Student: The target is a leucine-rich repeat protein from Vibrio: MTTHTLEVNDVKFDKETGTIVSYEADYRDIEIPSHFDNVEVRIIGRNAFCHNWITNIILPNTLQRLDYGALSMNFITHIVVPESVEFIGEYALYMEDAEIKVDILNENADVDYCAIHSPEYLDELEEEDEL

The starting nanobody, numbered sequentially along its chain, is: QVQLQESGGGLVQAGGSLRLSCAAAGRTSSIASVGWFRQAPGKEREFVGTMKLSSGSTYYADSVKGRFIISRDNAKNTVYLQMNSLKPEDTAVYYCAAQAWRRAIDLYRLYWGQGTQVTVSS

In silico complex, binder last:
């Protein structure tokens, strides 16, 4: 198994904010580089990697934020969140069917109380399915 | 509220073929991708392959690449796993899973089928 370092065409990337907007490839064992085209990767945006069957991801030391659902609904079992990360949003590290070990290196990071675990009522929100 | 039902499992001799089906019901328009997994006795659940429904793009585990083919029939809301050149080590319970969007929380959720047994005899 070989970790694939992402290239700019593997993502939709906002160069003005350094945001990965969405993952556009199919690799499951990946590394996010610190830069795309000399622009630092600073934010993993809302749902950017959600539902991509990913098993391993290495985050860059330039990263500042994991937004809502950023890495959610994958199969990641261990992740290191670099010291540079100051904010981890709701569901950013939530894995429904995988146990995840999260090593958050910045003790002062603002981590949502549901960043890793969902509340029990998530199943009760299913009624919005057919409109 | 996506329901998945696998079918097509059974007993087959080594070198043979089977086609598994994963029929989806409920909020099928919300499904973005379907994955196939398998679990042999005493082993962890193993990734087999996936398909993104918007593009038809597929991705396979190395152990099955070139032998297994994922396809779909949009009219029937069904994804297939064509398994060729089967080996005894392919023996497992095969599961399909779907990643489906939930509007209320703007997040994808994972739904699993019940599984279908595939047994490959030598």
């Amino acid at each position: 198994m070989t970790t694939h370092t992402l290239e700019v065409n593997d993502v939709k990337f906002d160069k003005e904010t350094g945001t990965i907007v969405s993952y556009e490839a199919d690799y499951r064992d990946i590394e996010i580089p610190s830069h795309f085209d000399n622009v630092e990767v600073r934010i993993i945006g809302r749902n950017a990697f959600c539902h991509n069957w990913i098993t391993n991801i290495i985050l860059p030391n330039t990263l500042q934020r994991l937004d809502y659902g950023a890495l959610s609904m994958n199969f990641i079992t261990h992740i290191v969140v670099p010291e540079s990360v100051e904010f981890i949003g709701e569901y950013a590290l939530y894995m429904e069917d995988a146990e995840i070990k999260v090593d958050i290196l910045n003790e002062n990071a603002d981590v949502d109380y549901c960043a890793i675990h969902s509340p029990e009522y998530l199943d009760e929100l299913e009624e919005e399915d057919e409109l | 509220q996506v329901q998945l039902q696998e079918s097509g499992g059974g007993l087959v001799q080594a070198g043979g073929s089977l086609r598994l089906s994963c029929a989806a019901a409920g909020r099928t328009s919300s499904i973005a991708s379907v994955g196939w997994f398998r679990q042999a006795p005493g082993k962890e659940r193993e990734f087999v392959g996936t398909m993104k429904l918007s593009s038809g793009s597929t991705y396979y585990a190395d152990s099955v690449k070139g032998r297994f083919i994922i396809s779909r029939d949009n009219a029937k809301n069904t994804v297939y796993l064509q398994m060729n050149s089967l080996k005894p080590e392919d023996t497992a319970v095969y599961y399909c899973a779907a990643q489906a969007w939930r509007r209320a929380i703007d997040l994808y959720r994972l739904y699993w089928g019940q599984g279908t047994q595939v047994t490959v005899s030598s």

All structures here, and all effects on binding, are computed rather than measured.

What happens with Y to R at position 108 of the binder?

Tutor: Predicted binding is much weaker. This CDR3 tyrosine rests against the target's C50 and H51, and with arginine the binder cannot be placed reliably. That patch may prefer an aromatic ring to a flexible, charged chain. The starting design stays.

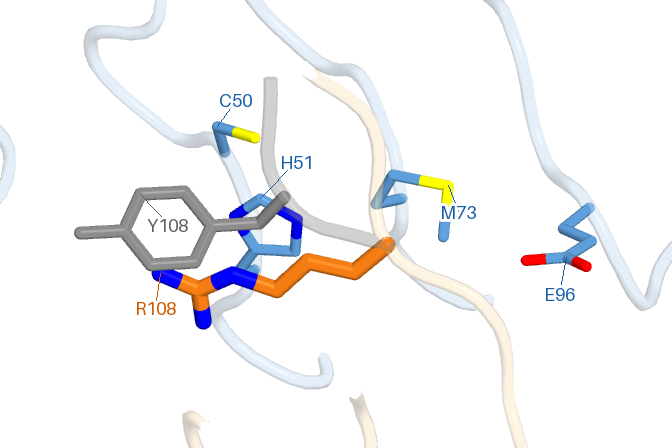
Y to R at position 108, with the old side chain gray, the new one orange, and target residues C50, H51, M73 and E96 blue. In every panel, a dashed line is a polar contact in that particular model; the text counts only contacts that most of the models share.

Student: What about S to F at position 33 with A to H at position 104?

Tutor: Computed binding goes down sharply. The binder's S33, in CDR1, hydrogen-bonds to target W53, while its A104, in CDR3, touches target E128. The variant has no dependable pose. Phenylalanine may crowd W53, but either change could be responsible.

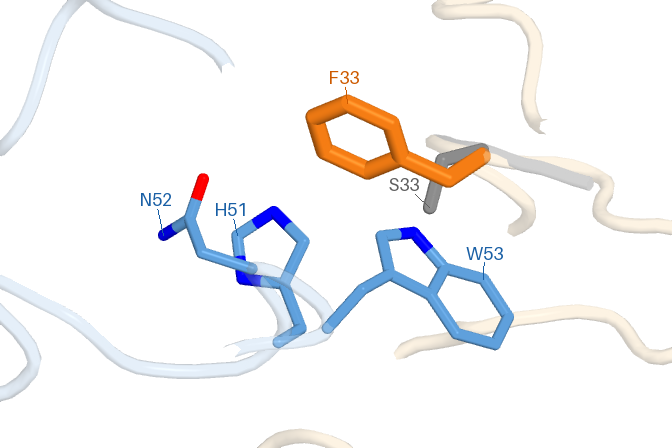
S to F at position 33, overlaid on the earlier pose, near target H51, N52 and W53.

Student: And Q to Y at position 99?

Tutor: Predicted binding is much stronger, making this the best design so far. The CDR3 glutamine lies against target H51 and W53 and hydrogen-bonds to the backbone of M73. Tyrosine keeps all that, adding packing against M73 and a hydrogen bond to the W53 backbone. Its ring probably fills this site better while still offering a polar tip. Elsewhere, binder L107 gains contact with target Y94, and some contacts with the target's C-terminal stretch disappear.

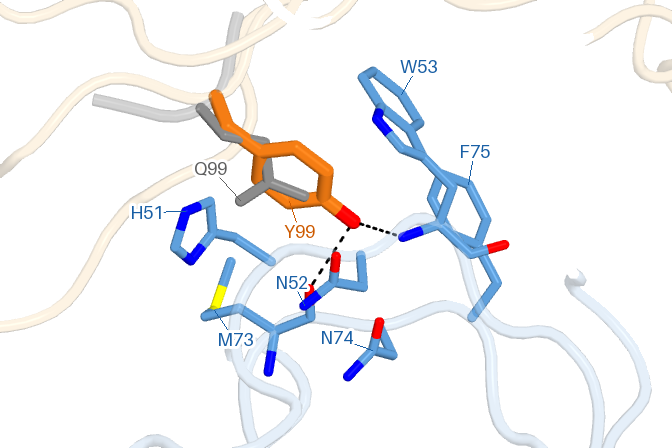
Q to Y at position 99 among target H51, W53, M73 and F75.

Student: Building on Y99, what do T to R at position 58 and A to I at position 97 do?

Tutor: The pair is predicted to be deleterious and is dropped. Position 58, in CDR2, has no lasting target contact with either residue, and position 97, in CDR3, touches target W53 either way. However, binder W112 loses target F75, and binder L107 loses target Y94. The larger isoleucine might displace its neighbours, though its effect is not isolated.

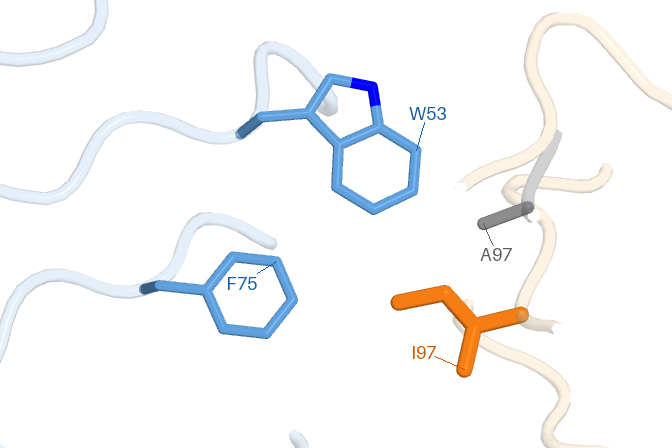
A to I at position 97 beside target W53 and F75.

Student: How does Y to Q at position 108 fare?

Tutor: It is predicted to be very damaging. Glutamine still touches target H51 and even hydrogen-bonds to it, but binder Y59 loses contact with target R28, and binder I105 loses its backbone hydrogen bond to target Y68. Together with the arginine result, this suggests that a polar chain cannot stand in for the ring.

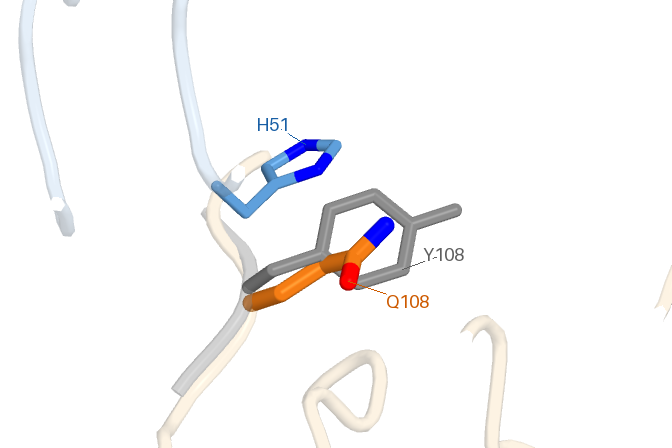
Y to Q at position 108 next to target H51.

Student: What about L to Y at position 110?

Tutor: Computed binding drops steeply. This CDR3 leucine nestles against target W53 and F75, whereas tyrosine leaves no trustworthy pose. The space probably suits a branched aliphatic chain better than a long, rigid ring.

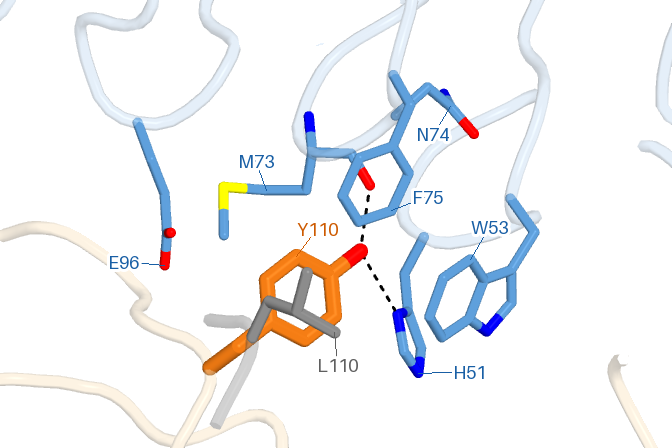
L to Y at position 110 near target W53, M73, F75 and E96.

Student: And G to P at position 35?

Tutor: Predicted binding is far weaker. The CDR1 glycine only grazes target W53, and the proline variant cannot be positioned with confidence. So slight a contact explains little. Proline restricts the backbone and removes an amide hydrogen, so it may distort the binder's own strand.

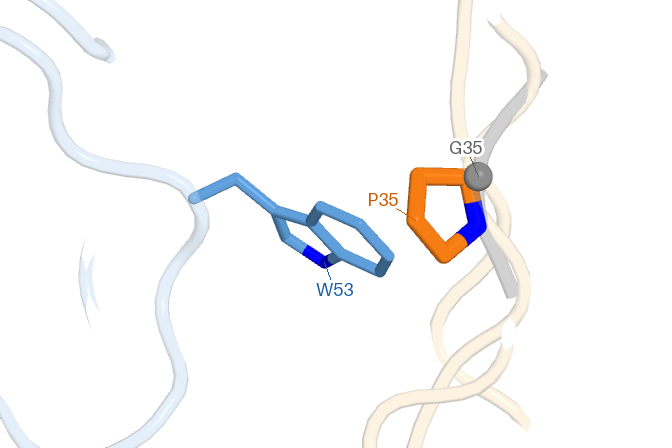
G to P at position 35, overlaid on the earlier pose, beside target W53.

Student: What comes of K to R at position 52 with Y to K at position 99?

Tutor: Together they are predicted to be strongly deleterious. The binder's K52, in CDR2, forms a salt bridge with target D26, and its Y99 fits against target H51, W53 and M73. No reliable complex emerges after the changes. Losing the ring is a plausible cause, but this variant cannot separate the two.

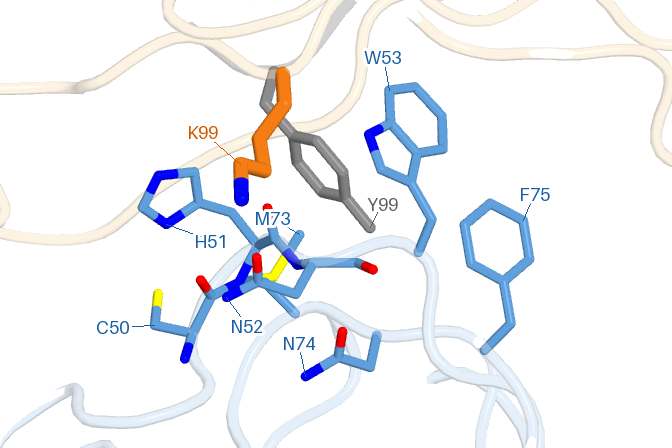
Y to K at position 99, overlaid on the earlier pose, among target H51, W53 and M73.

Student: What does S to R at position 57 do?

Tutor: Computed binding goes up. The CDR2 serine hardly reaches target D26, while arginine lies against it, forms a salt bridge with it and hydrogen-bonds to the backbone of target E24. Binder K52 also gains a hydrogen bond to target N52. A long, positive side chain seems well matched to this acidic loop. R57 joins Y99 in the best design so far.

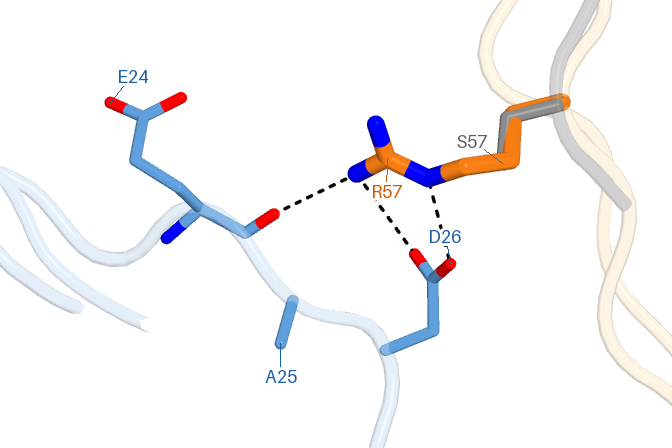
S to R at position 57 beside target E24, A25 and D26.

Student: How about L to I at position 107?

Tutor: It is predicted to be neutral, so leucine stays. This CDR3 leucine touches target Y91 and Y94, and isoleucine keeps Y91 but trades Y94 for M73. Binder D106 gains a hydrogen bond to target N47. The gains and losses apparently balance.

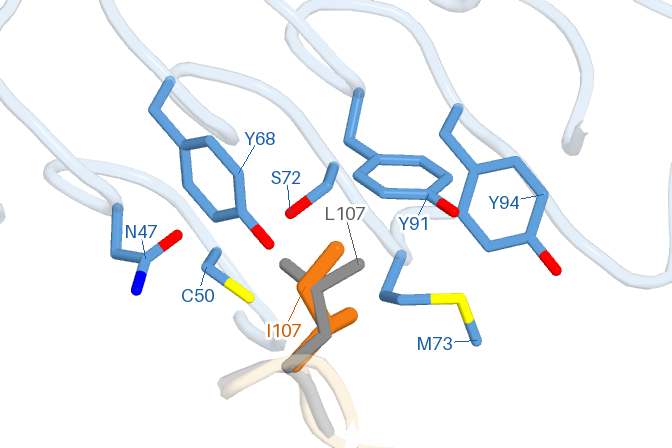
L to I at position 107 near target N47, M73, Y91 and Y94.

Student: And Y to L at position 99?

Tutor: Predicted binding becomes much weaker. Tyrosine covers target H51, W53 and M73 and hydrogen-bonds to the M73 backbone, while leucine yields no convincing pose. It has neither a ring nor a polar tip, so hydrophobicity alone seems insufficient here.

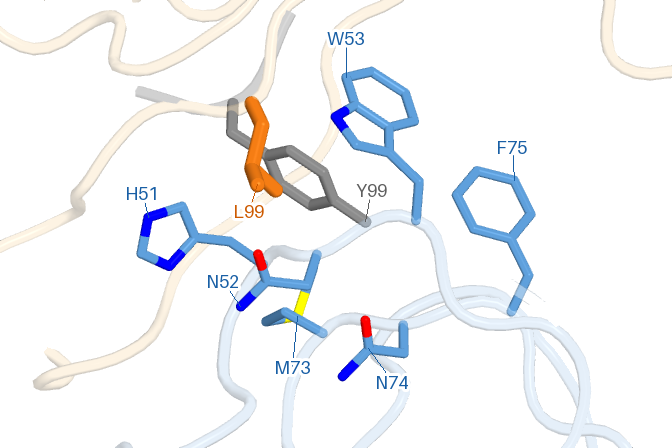
Y to L at position 99, overlaid on the earlier pose, near target H51, W53 and M73.

Student: What happens with L to F at position 107?

Tutor: The change is predicted to be tolerated, with no clear gain, and is not kept. Phenylalanine retains leucine's contacts with target Y91 and Y94 and adds Y68. This tyrosine-rich surface appears to accept several hydrophobic shapes.

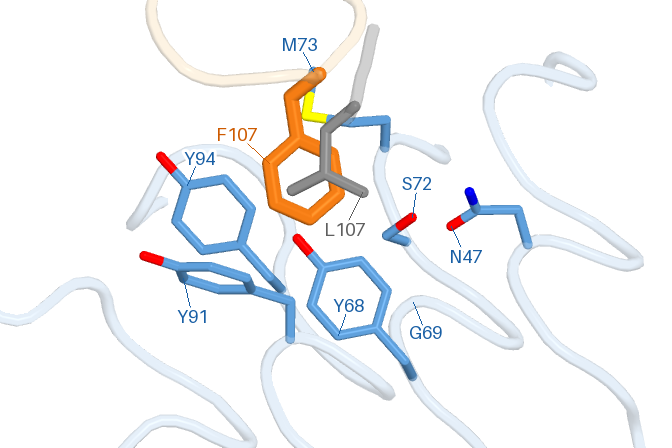
L to F at position 107 among target Y68, Y91 and Y94.

Student: What about Y to R at position 59?

Tutor: Computed binding goes down. The CDR2 tyrosine lies along target D26, Y27 and R28. Arginine gains a salt bridge to D26 and a hydrogen bond to its backbone, but gives up R28. Meanwhile, binder K52 loses its links to target D26 and N52. With the binder's K52 and R57 already there, another positive charge may simply compete for the same aspartate.

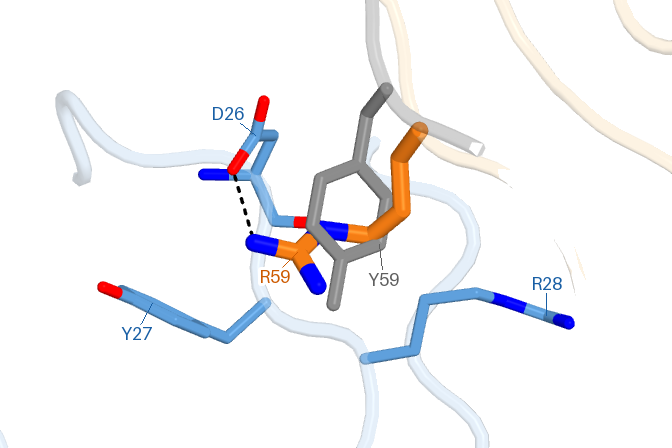
Y to R at position 59 alongside target D26, Y27 and R28.

Student: And K to R at position 52 with Y to L at position 99?

Tutor: This variant is predicted to be highly damaging. Beforehand, binder K52 engages target A25, D26 and N52, and binder Y99 engages target H51, W53 and M73. Afterwards, the binder's placement is uncertain. Leucine at 99 does similar harm alone, so this says little about arginine at 52.

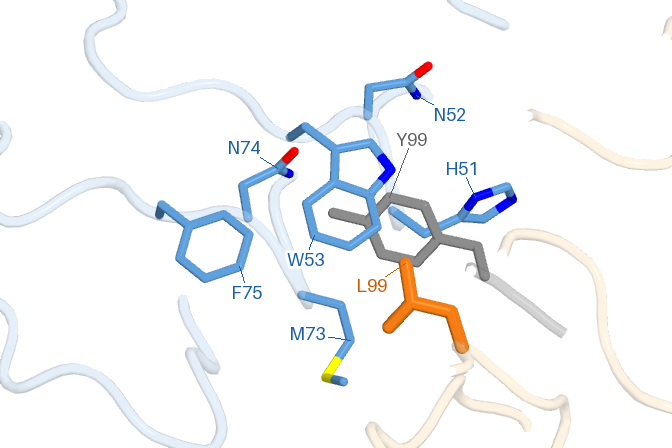
Y to L at position 99 with target H51, W53, M73 and F75.

Student: What about K to R at position 52 with R to I at position 102?

Tutor: This pair is predicted to be beneficial, and both changes enter the best design so far. Arginine at 52 keeps lysine's bonds to target A25, D26 and N52. In CDR3, R102 has no steady target contact by this stage, whereas isoleucine rests against target E126. The binder also gains a backbone hydrogen bond from Q1 to target E126, and reaches target D129 through a salt bridge from R27 and a backbone hydrogen bond from R103, though its L107 loses target Y94. A better hold on the acidic tail may explain the gain, but neither change can be credited alone.

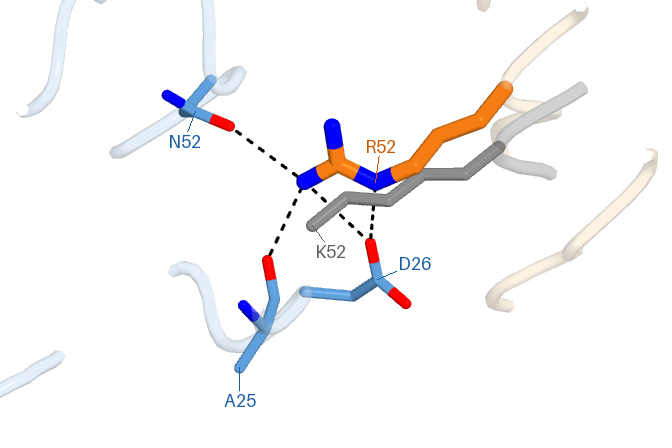
K to R at position 52 near target A25, D26 and N52.

Student: How does L to F at position 110 fare?

Tutor: Predicted binding is far weaker. Leucine contacts target W53, F75 and D97, and phenylalanine gives no credible pose. Since tyrosine behaves similarly, the trouble is probably the ring's bulk or shape rather than the hydroxyl.

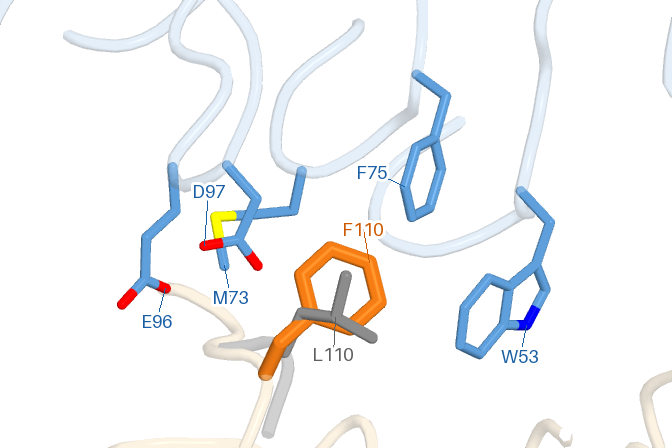
L to F at position 110 beside target W53, F75 and D97.

Student: And Y to F at position 99 with R to E at position 103?

Tutor: Computed binding goes down, so neither is kept. Phenylalanine still touches target H51, W53 and M73 and adds F75, but lacks the hydrogen bond to the M73 backbone. At CDR3 position 103, the backbone hydrogen bond to target D129 disappears. The binder's Q1, R27 and I102 also lose contacts with the tail, although its Y108 gains target C50. The missing hydroxyl, repulsion between glutamate and the acidic tail, or both could be responsible.

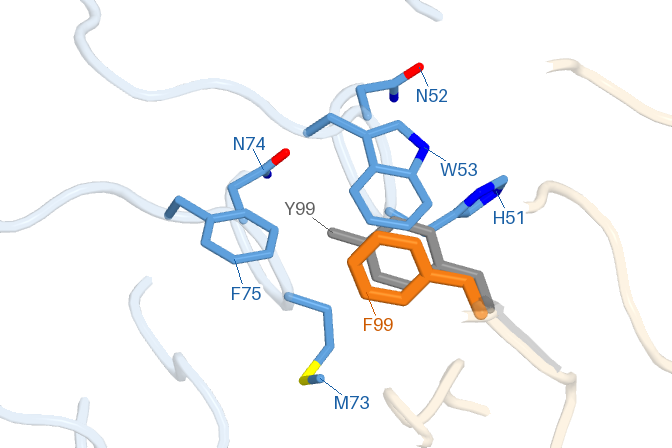
Y to F at position 99 among target H51, W53, M73 and F75.

Student: Which design is best overall?

Tutor: It carries Q to Y at position 99, S to R at position 57, K to R at position 52 and R to I at position 102. Its predicted binding is much stronger than the starting design's, and its interface is modelled with confidence.

Its sequence is: QVQLQESGGGLVQAGGSLRLSCAAAGRTSSIASVGWFRQAPGKEREFVGTMRLSSGRTYYADSVKGRFIISRDNAKNTVYLQMNSLKPEDTAVYYCAAYAWIRAIDLYRLYWGQGTQVTVSS

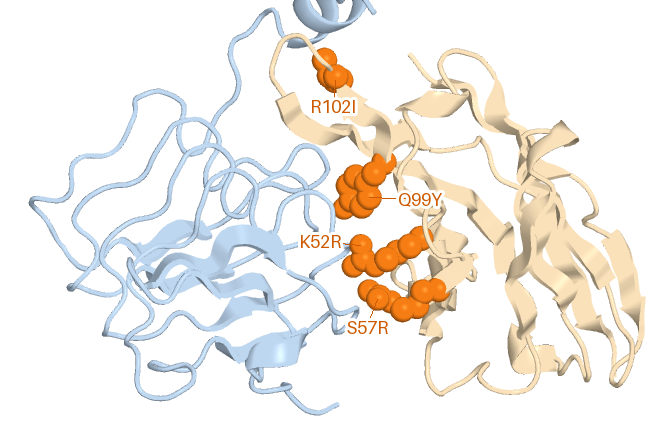
The whole final complex, with the target pale blue, the binder pale orange and side chains that differ from the start as orange spheres.

Student: What does this target want from a binder?

Tutor: The predictions favor a close fit around the target's H51, W53, M73 and F75. On the binder, that means tyrosine at 99, offering both a ring and a hydrogen bond, tyrosine at 108 and leucine at 110. Position 107 is more permissive, accepting leucine, isoleucine or phenylalanine.

Around that core, they favor positive side chains at 52 and 57 facing target D26, with tyrosine kept at 59. The target's acidic tail is met by the binder's R27, I102, R103 and R109, though their separate contributions in this design are untested.

The predictions argue against aromatic rings at 110, leucine at 99, flexible polar chains at 108, proline at 35 and a further positive charge at 59. Larger residues at 33 or 97, lysine at 99 and a negative charge at 103 also look risky, although that evidence comes only from paired changes.